# Side-chain swaps in a nanobody modelled against an S4 domain protein

A glutamate on one of the target's strands offered a binder both a charged side chain and backbone groups available for hydrogen bonding. Nearby lay a short, alanine-rich helix. This site belonged to an RNA-binding S4 domain-containing protein from a Gemmatimonadaceae bacterium, and the binder was a nanobody (VHH).

Target sequence: MRKTESLTGGGQPGGRVRLDKWLWVARFYKTRGLSAEAIDSGKIEVDGERAKRSRLVQAGDRLRIRSGPYEHVIEVQGVSDRRGSAAIASALYQETVDSRKAREAMAAHVRAMSASTGYESGRPTKKDRRDIERVRRRST

Starting nanobody: EVQLVESGGGLVQAGGSLRLFCAASGFTVSDYLMAWLRQAPGKRREWVALIEPDGSTHYADSVKDRFTISRDNAKNTVSLQMNSLKPEDTAIYFCARNDESGYWLWGQGTQVTVSS

Here is the predicted structure of the unmutated complex.
Amino acid sequence: MRKTESLTGGGQPGGRVRLDKWLWVARFYKTRGLSAEAIDSGKIEVDGERAKRSRLVQAGDRLRIRSGPYEHVIEVQGVSDRRGSAAIASALYQETVDSRKAREAMAAHVRAMSASTGYESGRPTKKDRRDIERVRRRST
Amino acid sequence: EVQLVESGGGLVQAGGSLRLFCAASGFTVSDYLMAWLRQAPGKRREWVALIEPDGSTHYADSVKDRFTISRDNAKNTVSLQMNSLKPEDTAIYFCARNDESGYWLWGQGTQVTVSS
Repeated sequence: MRKTESLTGGGQPGGRVRLDKWLWVARFYKTRGLSAEAIDSGKIEVDGERAKRSRLVQAGDRLRIRSGPYEHVIEVQGVSDRRGSAAIASALYQETVDSRKAREAMAAHVRAMSASTGYESGRPTKKDRRDIERVRRRST
Repeated sequence: EVQLVESGGGLVQAGGSLRLFCAASGFTVSDYLMAWLRQAPGKRREWVALIEPDGSTHYADSVKDRFTISRDNAKNTVSLQMNSLKPEDTAIYFCARNDESGYWLWGQGTQVTVSS
């Protein structure tokens, strides 16, 4: 008799996957190594607590994921062993309403800061592209 | 303005079939990842079927080969054909839209009850 659930195509609500793998599969980070690095540096909390990269994640777990100036608070909807399309990855979690609102507010604040800084330091405004690339790299 | 309205739920005997419908307004269903999720008593909401904008479909193992998600772009609807129903399929079923950043919007849900 089978004792562990098999994961096939898309998410499996009843399964468990390591936190570092889940973050990569859900496309929060571009590589599993980057996921592990984020966990080790305290950017990830599971149910309000720091976690090891080997923590098993399952549907219903709440994760707080910090990436650059942004924070995602999500509830896990499913797990998968395979990194699928972006659409499938987005199906593995549900972001809270408060988290979405806070991210939008932070984005507006960052834009206001960039506009203010760009006006006074007009010459370095082109550097904003590099900063956006850095944030994107840490987020994906 | 954006609405998802589910219908077609009800009571059905084990082994039976049921078809759920989702009428969408305020957006075009083919532009989003559309899904059916379910929440059984005392359990968490879980997705059971997904359809991507390109028409690709995905199913949870527990419903694979028994459930079929489909989309009617002309009517702007999504449906779920459920065959060979089991008591463990008893749940509130939600039609949902995902904006591909992990934010789900779902309707009020429709109850499906499968009696043994």

All structures and binding outcomes here were computed predictions, not experimental measurements. Residues were numbered sequentially along each chain, not by an antibody scheme. Each design was made from, and compared with, the incumbent, meaning the best design up to that point. Its swaps were carried forward only if it became the new incumbent.

## 1. L33M + S101Q

In the starting nanobody, Leu33 of CDR1 rested against target Ala87, and Ser101 of CDR3 hydrogen-bonded to target Arg100. Replacing them with methionine and glutamine was disfavored by the calculation. No reliable binding arrangement emerged. Both new side chains were longer and may have fitted poorly, but their effects could not be separated.

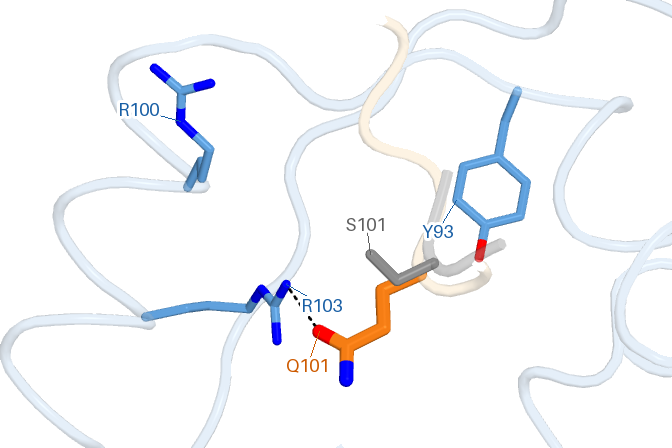
S101Q near target Tyr93, Arg100 and Arg103, with the old side chain in gray, the new one in orange and target residues in blue. Dashes in these pictures mark polar contacts in a single prediction; the text follows the consensus of the predictions, so the two can differ.

## 2. H58F

Phenylalanine replaced His58 of CDR2, which lay against Ile88 on the target helix. The swap was predicted to impair binding severely, and the nanobody could not be placed with confidence. Although phenylalanine would ordinarily suit an isoleucine neighbor, the smaller size or polar nitrogens of the histidine ring may have mattered here.

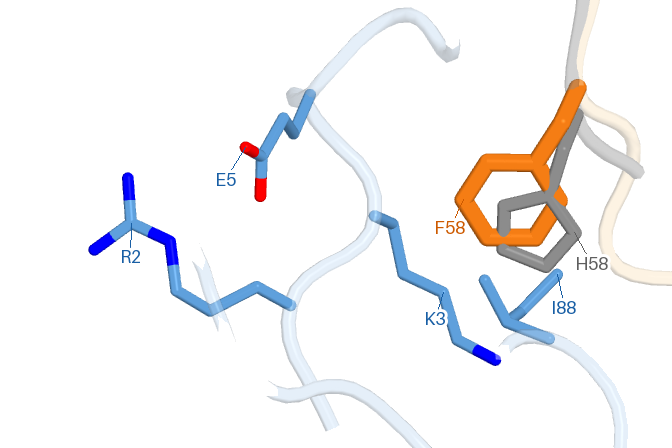
H58F with target Arg2, Lys3, Glu5 and Ile88.

## 3. G102P + W104Y

This design put proline and tyrosine into CDR3. Binder Gly102 had formed a backbone-to-backbone hydrogen bond with target Glu95. Binder Trp104 had leaned on target Ala91 and Gln94, bonded to the backbone of target Tyr93, and used its own backbone to bond to Gln94.

The pair underperformed in silico by a wide margin and gave no dependable pose. Proline was a plausible cause, since it lacks an amide hydrogen and restricts the backbone, but the smaller ring at position 104 could also have contributed.

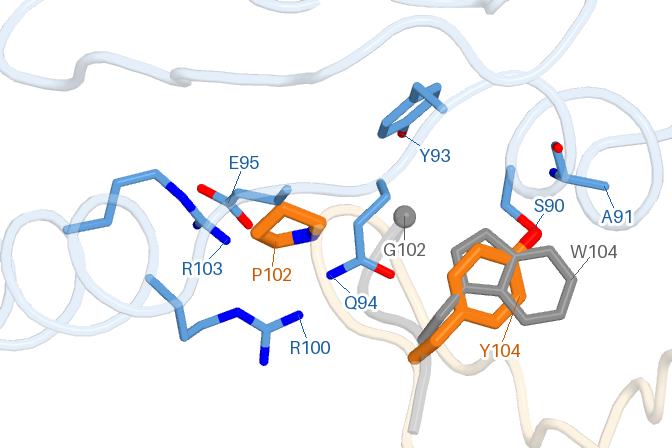
G102P + W104Y laid onto the earlier pose, near target Ala91, Tyr93, Gln94 and Glu95.

## 4. Y59F + D99E

Tyr59 of CDR2, which had no persistent contact with the target, lost its hydroxyl. Asp99 of CDR3, which formed a salt bridge with target Arg100, was lengthened by a methylene group. The calculation favored this design, and it became the incumbent.

Neither new residue touched the target steadily, but the pose shifted. Framework Trp47 gained a backbone-to-backbone hydrogen bond with target Gln77. Binder Glu100 left target Ala87 and took over the salt bridge to target Arg100, while approaching the like charge of target Glu104. Binder Asn98 and Trp104 lost their bonds to the backbones of target Ser90 and Tyr93, respectively. The gain probably arose from this resettling, and neither swap could be credited alone.

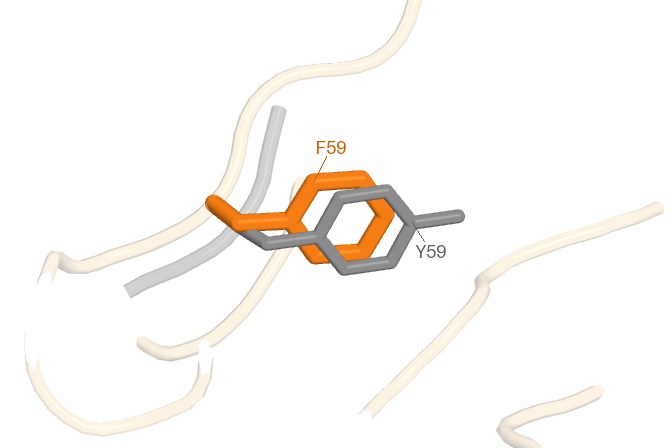
Y59F, with no target residue close enough to be drawn.

## 5. E99R + G102P

Arginine reversed the charge of binder Glu99, which lacked a steady partner. Proline replaced binder Gly102, whose backbone bonded to target Ser90 and Glu95. Together they were expected to reduce affinity sharply, and the model settled on no clear complex. A second large loss involving G102P suggested that the loop needed glycine's flexibility or amide hydrogen, although neither design isolated that swap.

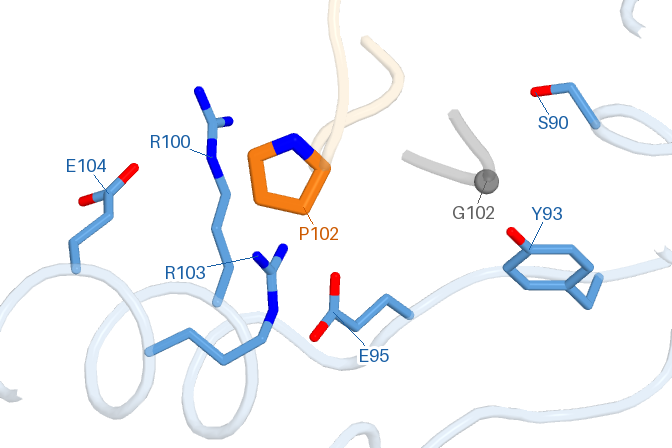
G102P overlaid on the earlier pose, with target Ser90, Tyr93, Glu95 and Arg100.

## 6. Y103R

Tyr103 of CDR3, whose ring lay across target Glu95, Val97 and Arg100, became arginine. The design was strongly disfavored by the calculation, and its position on the target was uncertain. Losing the flat aromatic surface was a likely cost, and the new positive charge may have repelled target Arg100.

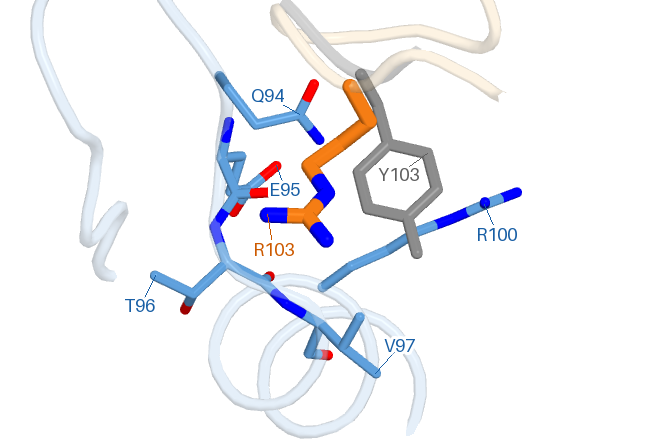
Y103R laid onto the earlier pose, beside target Glu95, Val97 and Arg100.

## 7. L50M + S101V + W104Q

Leu50 of CDR2 covered target Ala87, Ile88 and Ala91, while binder Ser101 hydrogen-bonded to target Tyr93. Binder Trp104 engaged target Ser90, Ala91 and Gln94. Changing these to methionine, valine and glutamine was predicted to impair binding greatly. Without a trustworthy structure, no single swap could be blamed, though disturbed packing along the helix was a reasonable guess.

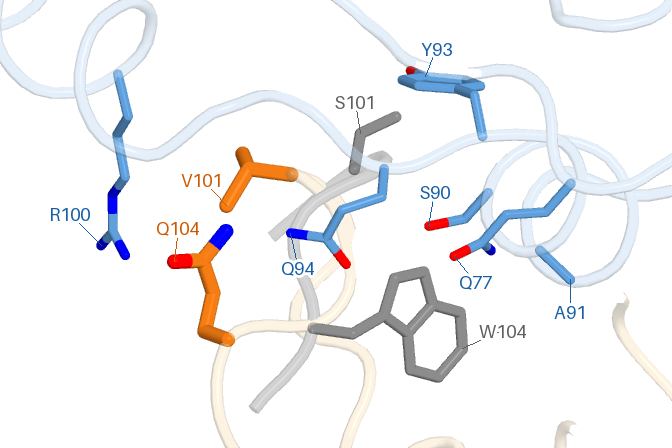
S101V + W104Q overlaid on the earlier pose, with target Ser90, Ala91, Tyr93 and Gln94.

## 8. L33D + D54S

Aspartate replaced binder Leu33, the neighbor of target Ala87, and serine replaced Asp54 of CDR2, which had no lasting target contact. The design underperformed badly in silico, leaving the binding mode unresolved. A carboxylate beside an alanine methyl group would lose water without gaining a polar partner, which may explain the result, although D54S could have shared the cost.

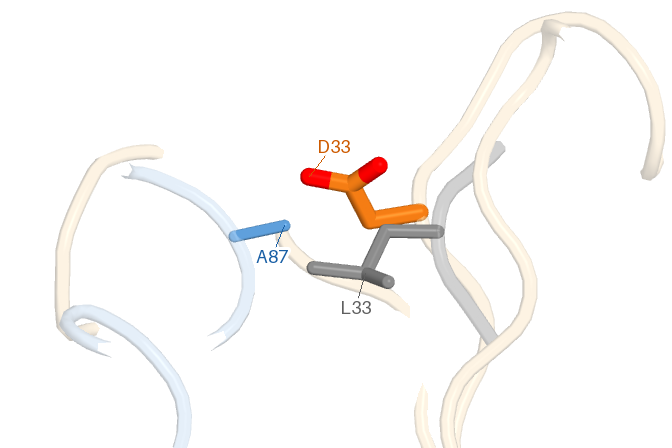
L33D next to target Ala87.

## 9. Y103K

Lysine took the place of binder Tyr103, which spanned target Glu95, Val97 and Arg100. A large reduction in affinity was expected.

Of those partners, the lysine retained only Arg100. The pose shifted, moving binder Trp47 from target Ala91 toward Gly78 and binder Glu52 from target Ala87 to Ile88. As with arginine, a flexible cation appeared to be a poor substitute for the broad ring.

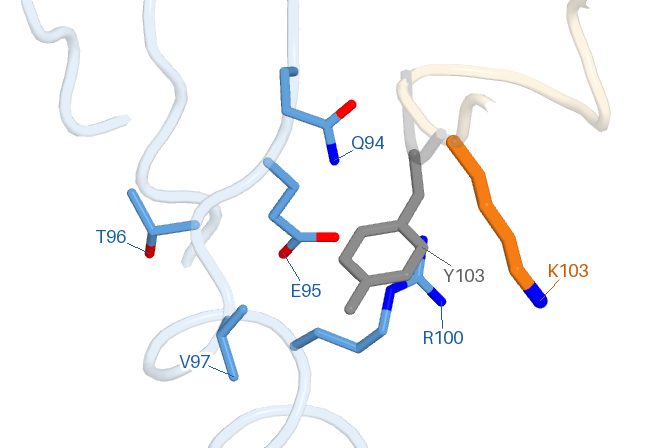
Y103K with target Gln94, Glu95, Thr96, Val97 and Arg100.

## 10. E52D

Glu52 of CDR2, in contact with target Ala87, was shortened to aspartate. The calculation heavily disfavored the swap and produced no credible pose. Because the charge was unchanged, the reach or packing of the extra methylene was probably important.

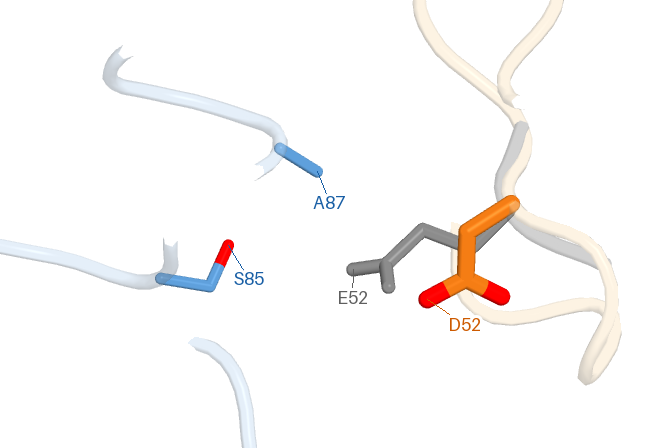
E52D laid onto the earlier pose, near target Ser85 and Ala87.

## 11. S101N

Binder Ser101, hydrogen-bonded to target Tyr93, became asparagine. Binding was predicted to be much impaired, and the new contacts could not be determined. The bulkier amide may have failed to find polar partners here, a reading also compatible with the earlier glutamine design.

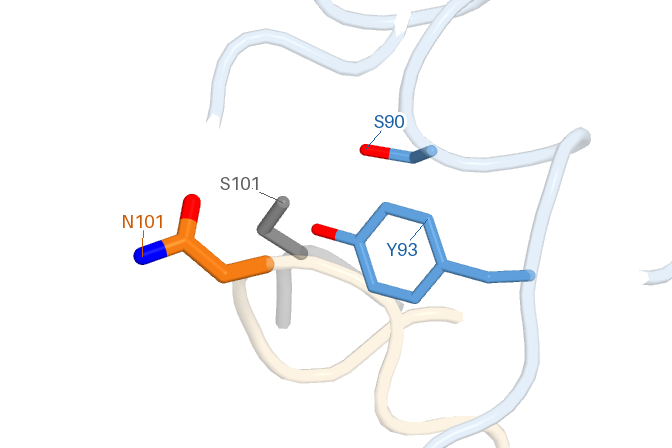
S101N beside target Ser90 and Tyr93.

## 12. D54L

Leucine replaced binder Asp54, which made no consistent contact with the target. This design underperformed the incumbent in silico. The leucine likewise found no steady partner, so the contacts did not explain the loss.

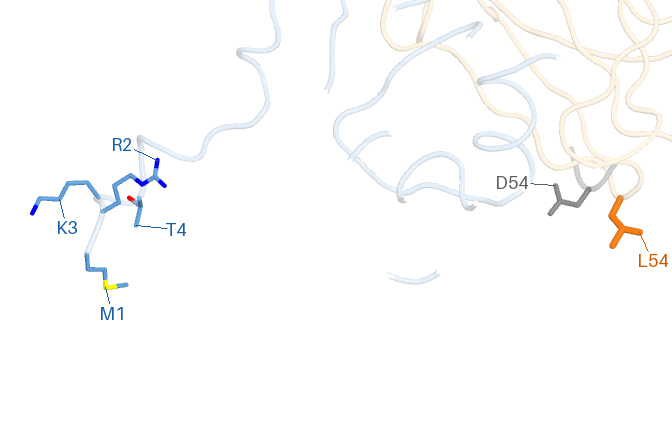
D54L with target Met1, Arg2, Lys3 and Thr4.

## 13. L33I + E100Y

Binder Leu33, against target Ala87, became isoleucine. Tyrosine replaced binder Glu100, which formed salt bridges with target Arg100 and Arg103 but also lay near target Glu95 and Glu104. The combination was expected to reduce affinity.

Ile33 still touched target Ala87, and the new tyrosine settled against target Ala86 and Ala87. In the shifted pose, binder Trp104 regained its bond to the target Tyr93 backbone. However, binder Trp47 lost its backbone bond to target Gln77, and binder Leu50 parted from target Ile88 and Ala91. The lost contacts may have outweighed the new ones.

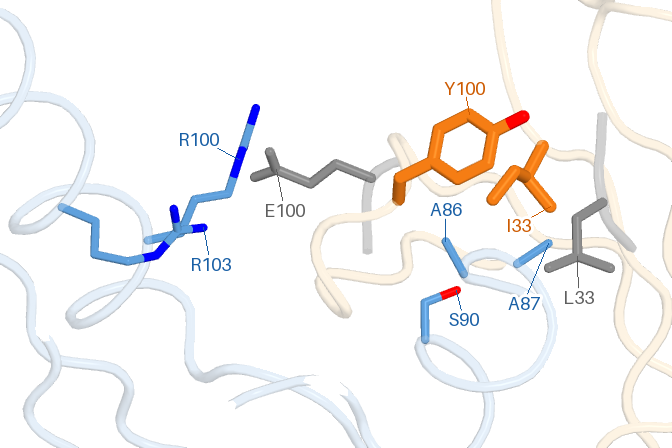
L33I + E100Y with target Ala86, Ala87, Ser90, Arg100 and Arg103.

## 14. L50W

Tryptophan was substituted for binder Leu50, which nestled against target Ala87, Ile88 and Ala91. The swap was strongly disfavored by the calculation, with no well-defined complex. Leucine probably already filled the space against the helix, leaving too little room for a rigid indole.

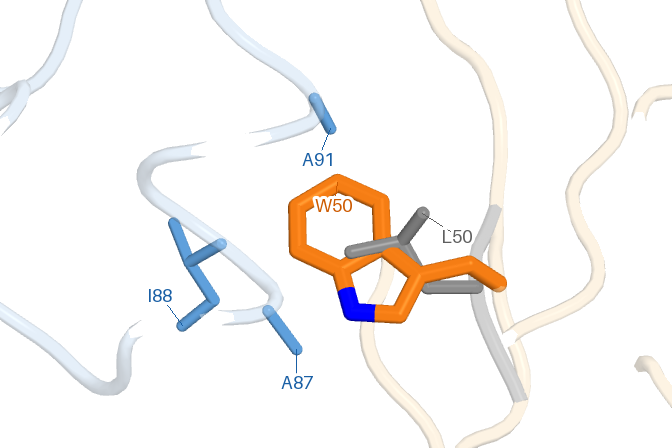
L50W overlaid on the earlier pose, against target Ala87, Ile88 and Ala91.

## 15. S101M

Methionine replaced binder Ser101, the hydrogen-bond partner of target Tyr93. The swap was predicted to improve binding and joined Y59F + D99E in the incumbent.

Met101 lay against target Arg27, Ala89 and Ser90. Its long, flexible, nonpolar chain apparently gained more through packing than the serine's bond had supplied. The polar amides of asparagine and glutamine and the short, branched valine may have been less suited to this, although the latter two were tested only alongside other swaps.

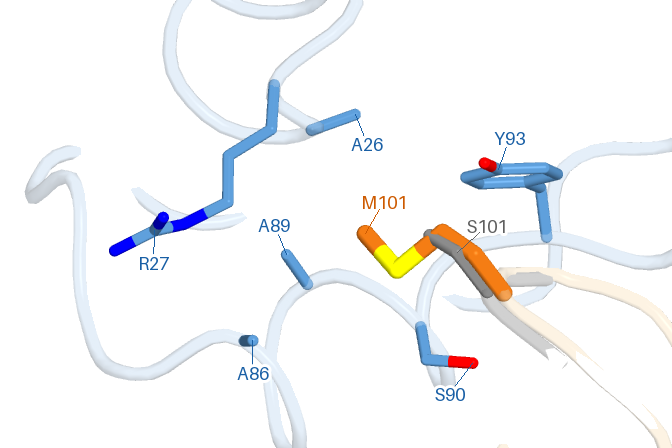
S101M with target Arg27, Ala89, Ser90 and Tyr93.

## 16. Y103G

Glycine removed the side chain of binder Tyr103, which still rested on target Glu95, Val97 and Arg100. The design greatly underperformed in silico and could not be positioned reliably. Since glycine added no charge, the missing ring was the simplest explanation common to the arginine, lysine and glycine results.

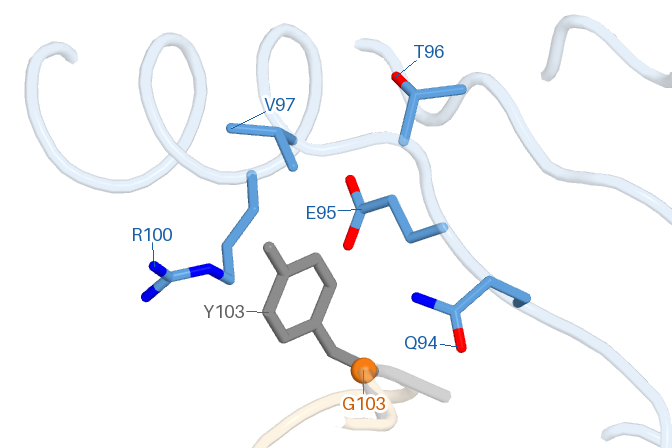
Y103G laid onto the earlier pose, near target Glu95, Val97 and Arg100.

## 17. L33S

Binder Leu33, in contact with target Ala87, became the small, polar serine. Affinity was expected to fall steeply, and no convincing pose was found. In this incumbent, the leucine's nonpolar contact seemed to help seat the nanobody on the helix.

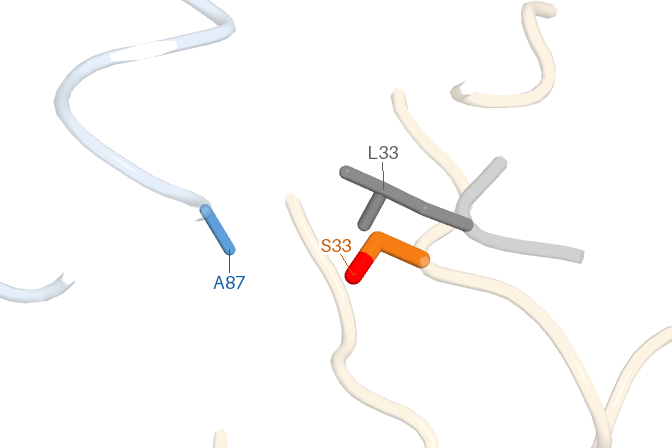
L33S beside target Ala87.

## 18. L33S + E100K + W104S

Serine again replaced binder Leu33 at target Ala87, now with two CDR3 swaps. Lysine replaced binder Glu100, which bridged to target Arg100 and Arg103 near target Glu104. Serine replaced binder Trp104, which contacted target Ser90, Ala91 and Gln94. The design was favored by the calculation and became the incumbent.

The new residues made little contact: Ser33 only grazed target Ala87, Lys100 brushed target Ser90, and Ser104 had no steady partner. The pose shifted, however. Binder Trp47 moved from target Ala91 to Leu92, binder Met101 moved from target Arg27 to His72, and binder Glu52 gained a hydrogen bond to target Ser85. The CDR3 swaps may have allowed a seating that no longer depended on Leu33, so that a swap costly alone was tolerated in combination. No single swap could be credited.

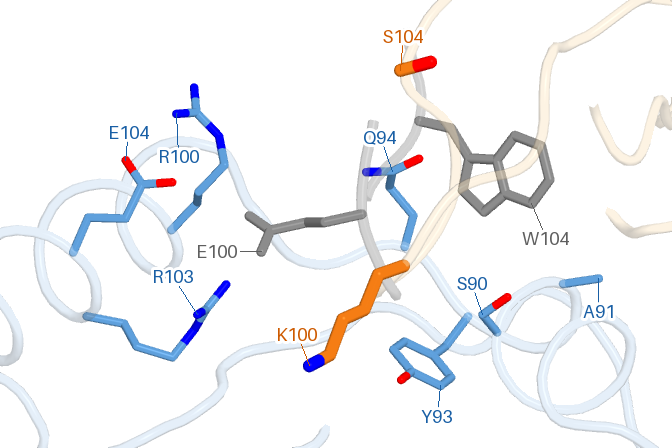
E100K + W104S with target Ser90, Ala91, Gln94, Arg100, Arg103 and Glu104.

## The resulting nanobody

Design 18 was the best overall and far outperformed the starting nanobody in silico, with a confidently predicted interface. It carried L33S + Y59F + D99E + E100K + S101M + W104S.

Final sequence: EVQLVESGGGLVQAGGSLRLFCAASGFTVSDYSMAWLRQAPGKRREWVALIEPDGSTHFADSVKDRFTISRDNAKNTVSLQMNSLKPEDTAIYFCARNEKMGYSLWGQGTQVTVSS

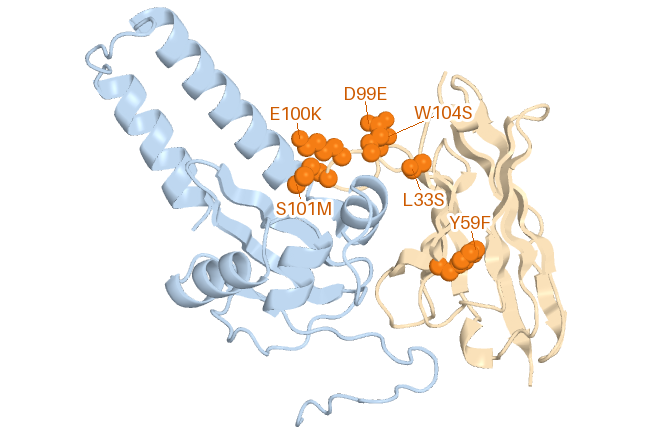
The whole final complex, with the target in pale blue, the binder in pale orange and side chains that differ from the start as orange spheres.

## What the predictions favored

Against the target helix, the predictions favored the original CDR2 contact residues. These were a medium-sized aliphatic Leu50 over target Ala87, Ile88 and Ala91, a Glu52 long enough to reach target Ser85, and His58 against target Ile88.

In CDR3, they favored a flexible, nonpolar Met101, which finally lay against target His72, Tyr93 and Glu95 and paired with the Glu95 backbone. Beside it, binder Gly102 bonded to the backbone of target Ser90, while the aromatic binder Tyr103 engaged target Ala91 and Gln94.

Other modelled contacts were never tested by swaps. Binder Asn98 bonded to target Ser90, framework Arg44 formed a salt bridge with target Glu75, and framework Leu37, Arg45 and Trp47 gathered around target Gln77.

The predictions argued against tryptophan at binder position 50, aspartate at 52, leucine at 54, phenylalanine at 58, asparagine at 101, loss of the ring at 103 and, less certainly, proline at 102. Positions 33, 100 and 104 were best treated as a set, because serine at 33 was favored only together with Lys100 and Ser104.